# Minibinder mutations against beta-hydroxyacyl-ACP dehydratase

The target was beta-hydroxyacyl-ACP dehydratase from Candidatus Muproteobacteria.

Target sequence: MTRTTTLLKIPATHPSLPGHFPGNPVVPGAVILSEVAAAGMDCLGAVRVTGFAAVKFLSPLLPEQAAEIRFTDKGPGLSAFDVVANGQHIAGGTLRYERP

Starting binder: SSISPEDKKKRVRELIEEFEKKGKKKLSKEEIFEYLDIILANILVLARQEDREIALELADEVLKILEKVKKNFGFSEVIEKYKQIIKIFFFYQ

Folding the sequences together gives this model.
């Protein structure tokens, strides 16, 4: 089982944060997954990300909270991902991709 | 590449259909936005240049769904933020 890990931190100035939610800002799940896709393109070797499957959001991610994205090989064109902050699982699922 | 543009669109439509089917049941606010986040993430990866037309078509469908959720459940402030997320990813990049 092959794992690759990279870092994720969403700055407090991210344009998706104003009003989500007033007085208690959290990073939208779509933004987390967008960053997972970008990280996958870098970590998996110039792959083309085509989608996500089996996604679960387990805990909120706060602005400026440092997290890791862990990728685990699941066979051709599939990688598991897990977003972890402070030992707490934030989100997980499967990333679909194609190799050129 | 290995899958057709129509197959990529079909994958996302299956997620939309799953959401609409379960939306006929009582979904929590958290469940509604979990589905919407997943659908949007799949659309955003299609917004690359060669799949952008399909991504825009699907984004328009999601905007209509957001209006239905607003009409049925309220959540007006959060719904408007999801519309803004779509605008940020498709129209300001």
């Amino acid at each position: 089982m092959t794992r690759t890990t990279t870092l994720l931190k969403i700055p407090a100035t991210h344009p998706s944060l104003p009003g989500h939610f007033p007085g208690n800002p959290v990073v939208p799940g779509a933004v987390i997954l967008s960053e997972v896709a970008a990280a996958g393109m870098d970590c998996l070797g110039a792959v083309r990300v085509t989608g996500f499957a089996a996604v679960k959001f387990l805990s909120p991610l706060l602005p400026e909270q440092a997290a890791e994205i862990r990728f685990t090989d699941k066979g051709p064109g599939l990688s598991a991902f897990d977003v972890v902050a402070n030992g707490q699982h934030i989100a997980g699922g499967t990333l679909r991709y194609e190799r050129p | 590449s290995s899958i057709s543009p129509e197959d990529k669109k079909k994958r996302v439509r299956e997620l939309i259909e799953e959401f609409e089917k379960k939306g006929k049941k009582k979904l929590s606010k958290e469940e509604i936005f979990e589905y919407l986040d997943i659908i949007l993430a799949n659309i955003l990866v299609l917004a690359r240049q060669e799949d952008r037309e399909i991504a825009l078509e699907l984004a328009d469908e999601v905007l209509k769904i957001l209006e239905k959720v607003k009409k049925n459940f309220g959540f007006s402030e959060v719904i408007e933020k999801y519309k803004q997320i779509i605008k940020i990813f498709f129209f300001y990049q």

Every structure and outcome here was computed, and none was measured.

## N42M

Binder N42, in helix 2, lay against target G51 and F52 and hydrogen-bonded to the F52 backbone. N42M left predicted binding about the same, so the starting design remained the incumbent. Methionine gave up the bond but extended its packing to target T50, perhaps an even trade.

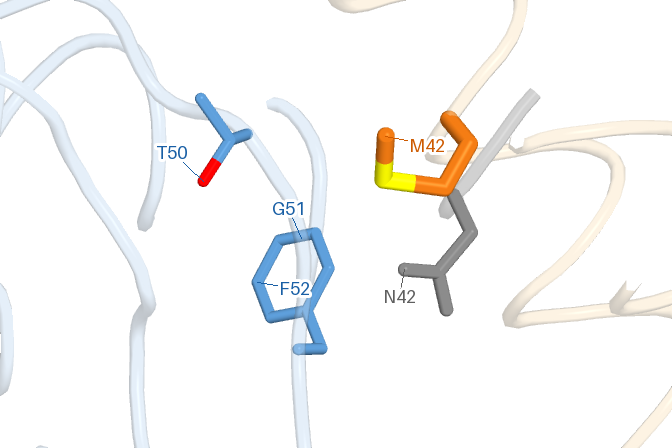
N42M beside target T50, G51 and F52, with the old side chain gray, the new one orange and target residues blue. Dashes in these pictures mark polar contacts in a single prediction; the text counts only contacts that most of the models share.

## V45K

Binder V45, in helix 2, rested on target strand residues V49, T50 and F52. V45K was predicted to bind far worse. No reliable pose emerged, probably because a long, charged side chain suits this largely nonpolar patch poorly.

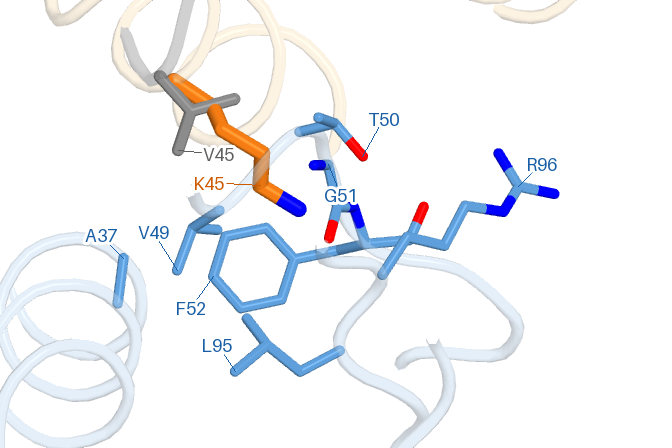
V45K, laid onto the earlier pose, near target V49, T50 and F52.

## K8R+D37N+I88M

Binder K8 (helix 1) sat near the like-charged target R48, and I88 (helix 4) touched target P15. D37 (helix 2) hydrogen-bonded to the backbone of target G29 and A30 and packed against F57. The candidate was a much poorer predicted binder. It could not be placed with confidence, and no single mutation can be blamed.

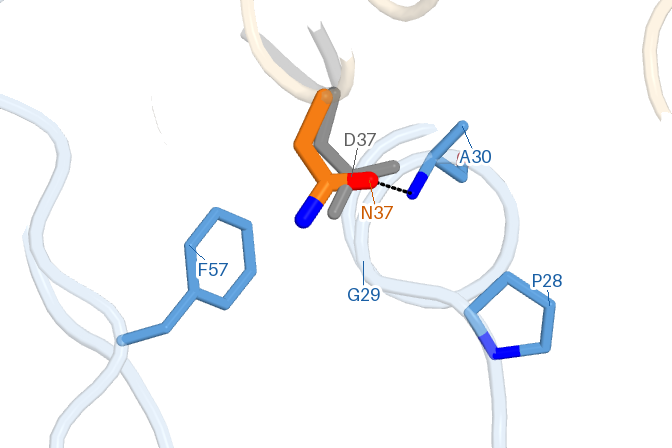
D37N beside target G29, A30 and F57.

## E77R

Binder E77, in helix 4, leaned on target loop residue P22. E77R was expected to reduce affinity. Arginine only grazed the target loop from G19 to P22. The lost packing or the charge reversal may have outweighed gains elsewhere, such as binder Q49 reaching target M41.

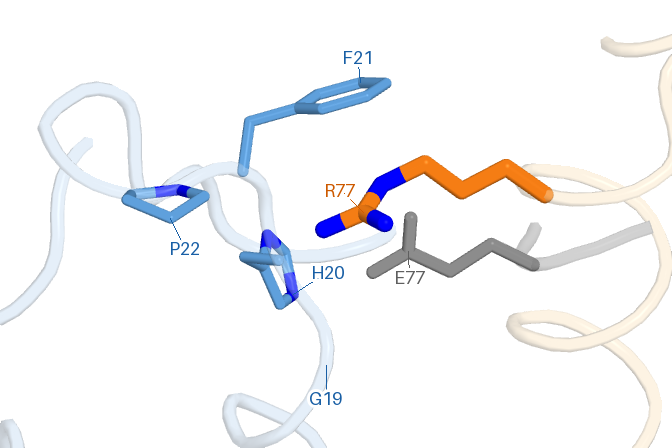
E77R near target G19, H20, F21 and P22.

## E34D+D37N+I38L

In binder helix 2, E34 packed on target F57 and bonded to its backbone, D37 engaged the target's G29 and A30 backbone, and I38 touched target V55. Together the mutations were predicted to impair binding. L38 added contact with target F52, but D34 scarcely reached F57, and N37 bonded to A30 without G29. Weaker backbone anchoring was a plausible cause.

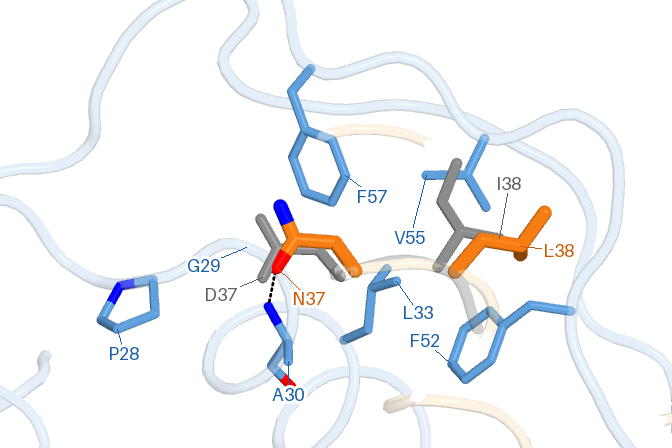
D37N and I38L among target G29, A30, F52, V55 and F57.

## A41F

Binder A41, in helix 2, nestled against target L33 and F52. Predicted binding was far worse with A41F. The complex had no dependable pose, suggesting that a space fitted by a methyl group could not take a ring.

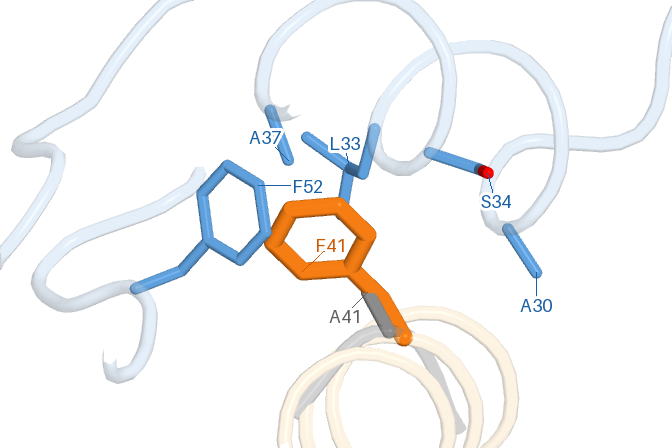
A41F, laid onto the earlier pose, near target L33 and F52.

## L44F+V45M+E77L

Binder L44, in helix 2, only brushed target A30, while V45 sat on target V49, T50 and F52, and E77 on target P22. The combination was expected to reduce affinity sharply. No convincing pose was found. Extra bulk at 44 and 45 may have crowded the interface, though neither mutation was isolated.

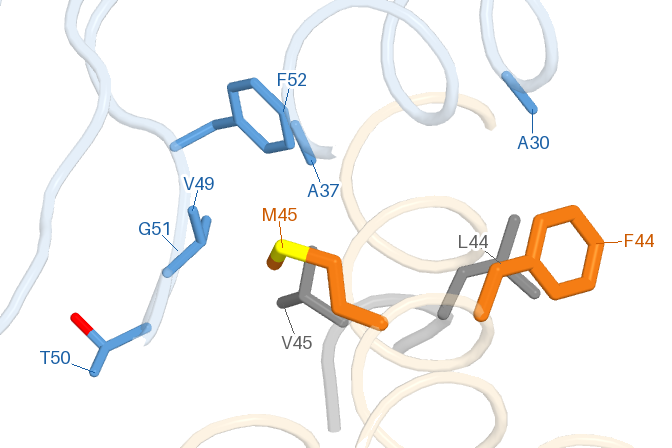
L44F and V45M near target A30, V49, T50 and F52.

## K81R

Binder K81, in helix 4, hydrogen-bonded to the backbone of target P18 and lay against G19. K81R gave a poorer predicted binder. Arginine added a bond to the target's G19 backbone and packing on H20, but binder E34 lost its hold on target F57. Fitting the larger group may have cost contact elsewhere.

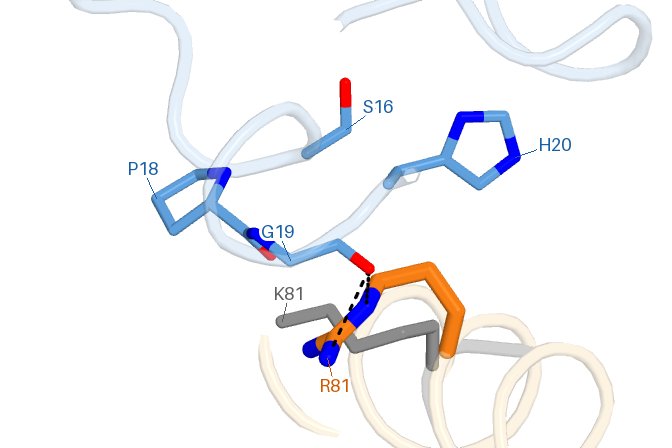
R81, from K81R, beside target P18, G19 and H20.

## L44N

Binder L44 made only glancing contact with target A30. L44N was predicted to bind far better and became the incumbent. Asparagine hydrogen-bonded to target helix residue S34, while binder I88 gained packing on target S16 and binder F89 on target A30. Binder E34 lost its bond to the target's F57 backbone. A compact polar group probably suited the neighboring serine and let helix 4 settle closer.

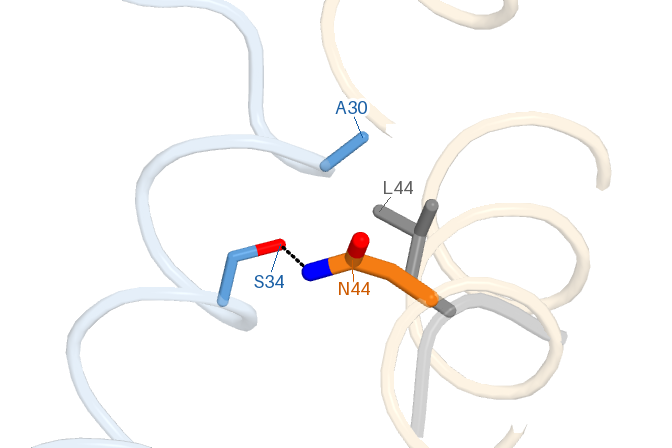
L44N beside target A30 and S34.

## I3F+V45R+E50Q

Binder I3, in the N-terminal loop, touched target T50 and bonded through its backbone to target E98. V45 occupied the strand patch, and E50 (helix 2) formed a salt bridge with target R48. This candidate was a far poorer predicted binder. Its placement was unresolved. Arginine at 45 echoed V45K, but the other mutations may also have contributed.

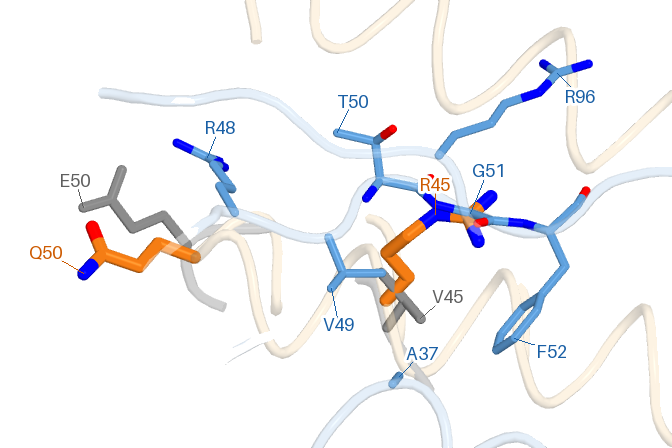
V45R and E50Q, laid onto the earlier pose, near target R48, V49, T50 and F52.

## S1A+S2M+E34I

The binder's terminal S1 and S2 skimmed target E98, and E34 packed on target F57. These mutations were predicted to impair binding greatly. A1 stayed marginal and M2 reached target R48 and P100, but I34 hardly met F57, and binder K81 slipped off target S16. Those losses may have mattered more than the new terminal packing.

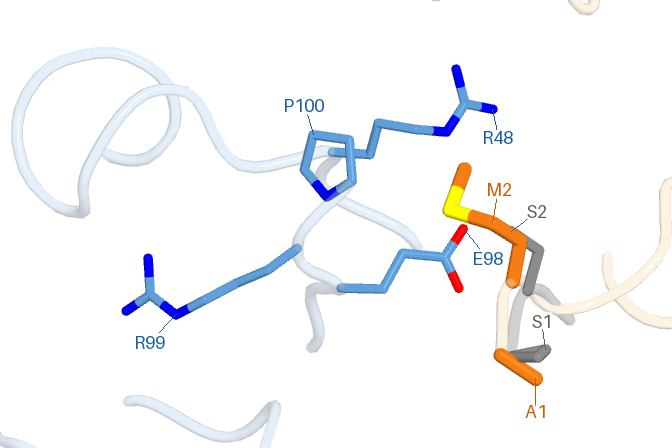
S1A and S2M near target R48, E98 and P100.

## I3H

Binder I3 supplied packing on target T50 and a backbone bond to target E98. I3H was predicted to bind much worse. Histidine kept neither interaction, and binder K81 lost its packing on target S16. The branched nonpolar side chain probably helped position the terminus against the target strands.

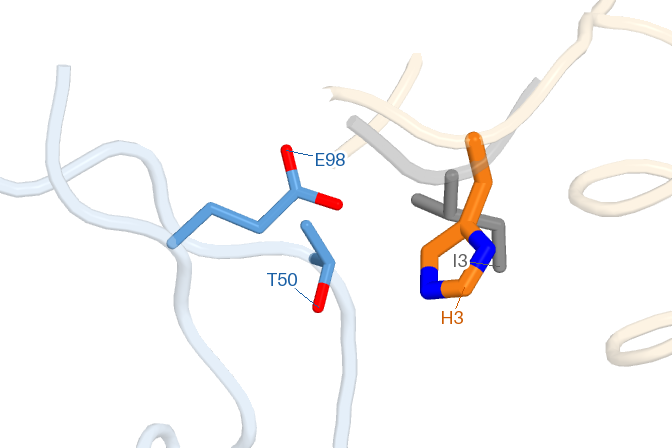
I3H near target T50 and E98.

## D37L+N44H+K81Y

Binder D37, N44 and K81 all made hydrogen bonds: to the target's G29 and A30 backbone, its S34, and its S16 and P18 backbone, respectively. A large drop in affinity was expected for this candidate. It yielded no trustworthy pose. Leucine cannot reproduce aspartate's bonds, and the rings may have fitted badly, but the effects were inseparable.

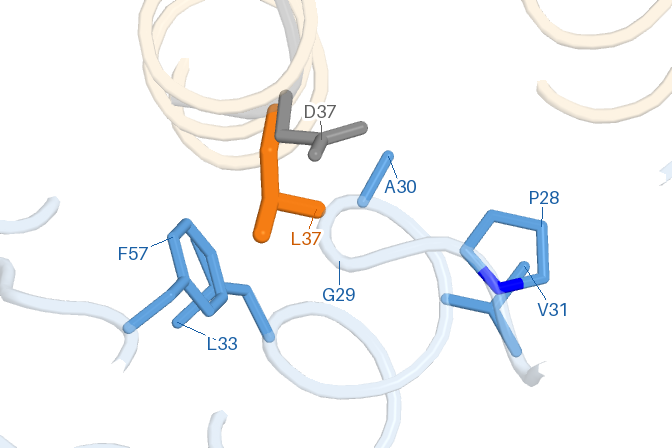
D37L, laid onto the earlier pose, near target G29, A30 and F57.

## Y92F

Binder Y92, in the C-terminal loop, had no lasting target contact. Y92F was an essentially equal predicted binder, and the incumbent stayed. Phenylalanine likewise remained unengaged, so the hydroxyl apparently contributed little.

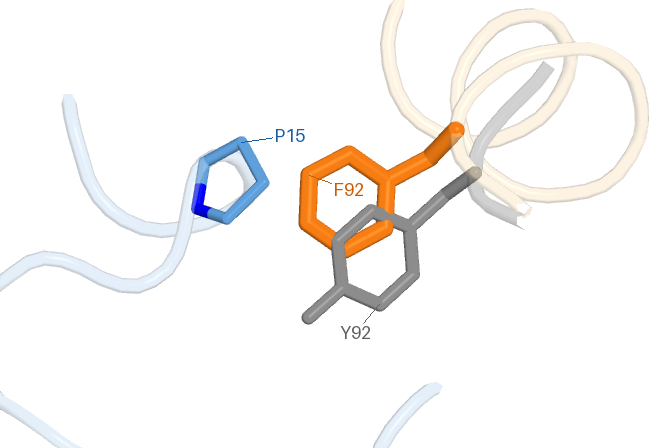
Y92F near target P15.

## R11E

Binder R11, in helix 1, lay close to the like-charged target R96. R11E was predicted to impair binding. Glutamate did form a salt bridge with R96, while binder K81 lost packing on target S16. The contacts did not clearly explain the result, but complementary charge alone was insufficient.

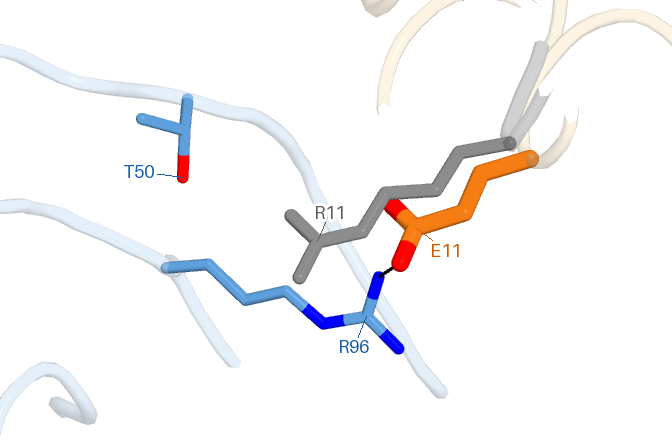
R11E beside target T50 and R96.

## S2I+E34D+E50V

Binder S2 lightly touched target E98, E34 rested on target F57, and E50 paired with target R48. The candidate was a better predicted binder, and all its mutations entered the incumbent. I2 packed on E98, D34 kept F57, and V50 made no persistent contact. Binder K8 gained packing on target T50 and a salt bridge with E98, and binder L40 met target A30.

Binder N44 lost its bond to target S34, binder D51 its bridge to target R48, and binder K81 its packing on target S16. A firmer grip around E98 may have outweighed these losses, though no mutation could be credited alone.

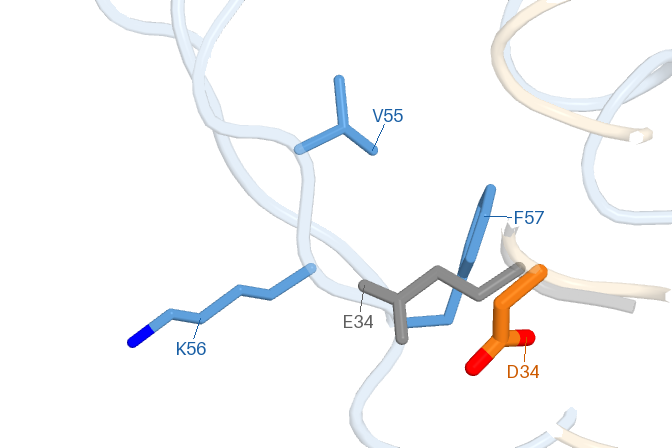
E34D beside target V55, K56 and F57.

## P5A+D37N+I85V

Binder P5 (helix 1) had no stable target contact, D37 bonded to the target's G29 and A30 backbone, and I85 (helix 4) covered target S16 and P28. The set was predicted to bind far worse. A5 remained unengaged, N37 lost the G29 bond, V85 fell out of contact, and binder I88 left target P15. Both weaker anchoring and looser helix 4 packing could have contributed.

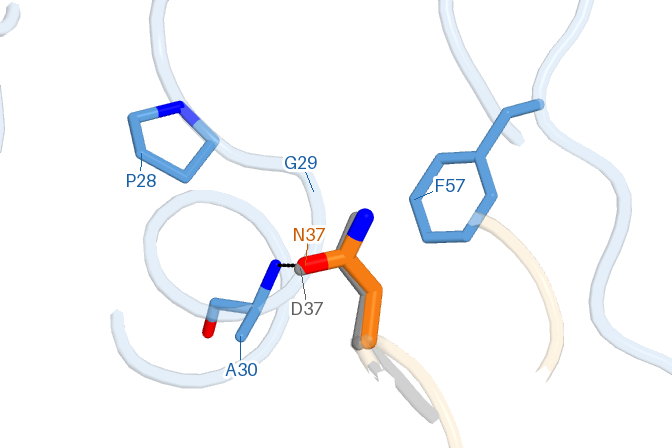
D37N near target P28, G29, A30 and F57.

## N44I

In the incumbent, binder N44 only grazed target S34. N44I was expected to reduce affinity. Isoleucine made similarly faint contact. Binder L40 and F89 both left target A30, although F89 gained target V31 and binder R48 bonded to target S34. As L44N had also suggested, asparagine may help by allowing its neighbors to pack, even without a hydrogen bond of its own.

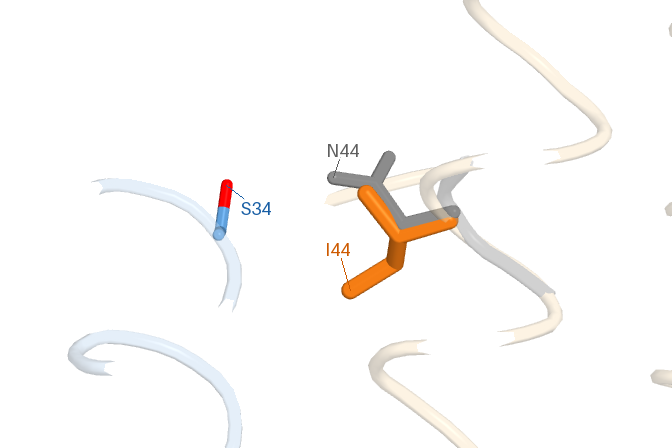
N44I beside target S34.

## K81M

Binder K81 bonded to the backbone of target S16 and packed on H20. K81M produced a poorer predicted binder. Methionine made no sustained contact and the pose shifted. Binder E80 met target F21, but binder L40, I85 and I88 lost target A30, P28 and P15, respectively. Given the K81R result too, lysine's particular reach and amino group probably suited this loop.

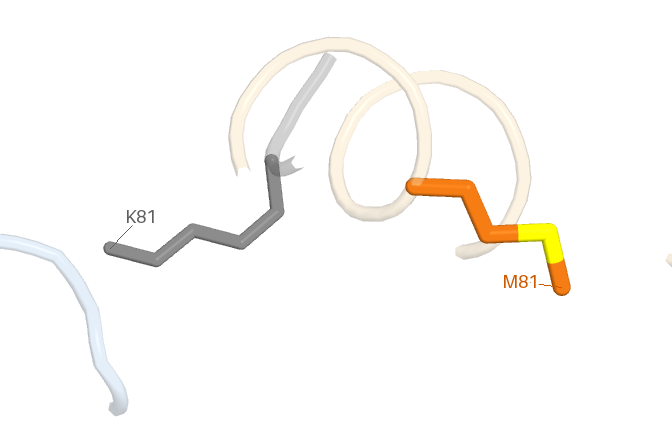
K81M, with the old binder laid onto the new pose and no target residue close enough to draw.

## The final design and what the target favors

The best design carried S2I+E34D+L44N+E50V. It was a far better predicted binder than the start, with a confidently modelled interface.

Final binder: SIISPEDKKKRVRELIEEFEKKGKKKLSKEEIFDYLDIILANINVLARQVDREIALELADEVLKILEKVKKNFGFSEVIEKYKQIIKIFFFYQ

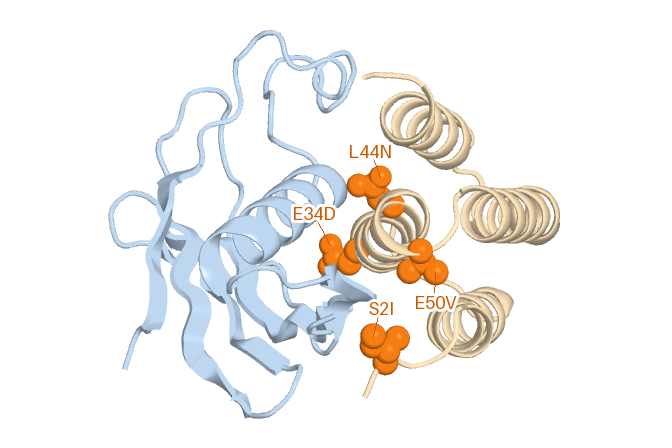
The final complex, with the target pale blue, the binder pale orange and the mutated side chains as orange spheres.

The predictions favored a close-fitting helix 2, with tiny A41 against target L33 and F52, compact nonpolar V45 on the strand around target V49 and T50, and asparagine at 44 facing target S34. Binder D37 consistently engaged the target's G29 and A30 backbone. Every candidate replacing it fared worse, though all carried other mutations. Position 42 accepted asparagine or methionine.

On one flank, the models favored lysine at binder 81 for the backbone of the target's S16 loop, with I85, I88 and F89 packing nearby. On the other, they favored isoleucine at binder 3 beside target T50 and E98. I2, D34 and V50 were supported only as a set.

The predictions argued against a ring at binder 41, a long positive side chain at 45, leucine or isoleucine at 44, and histidine at 3. They also disfavored charge reversal at 11 and 77, even where it created a salt bridge.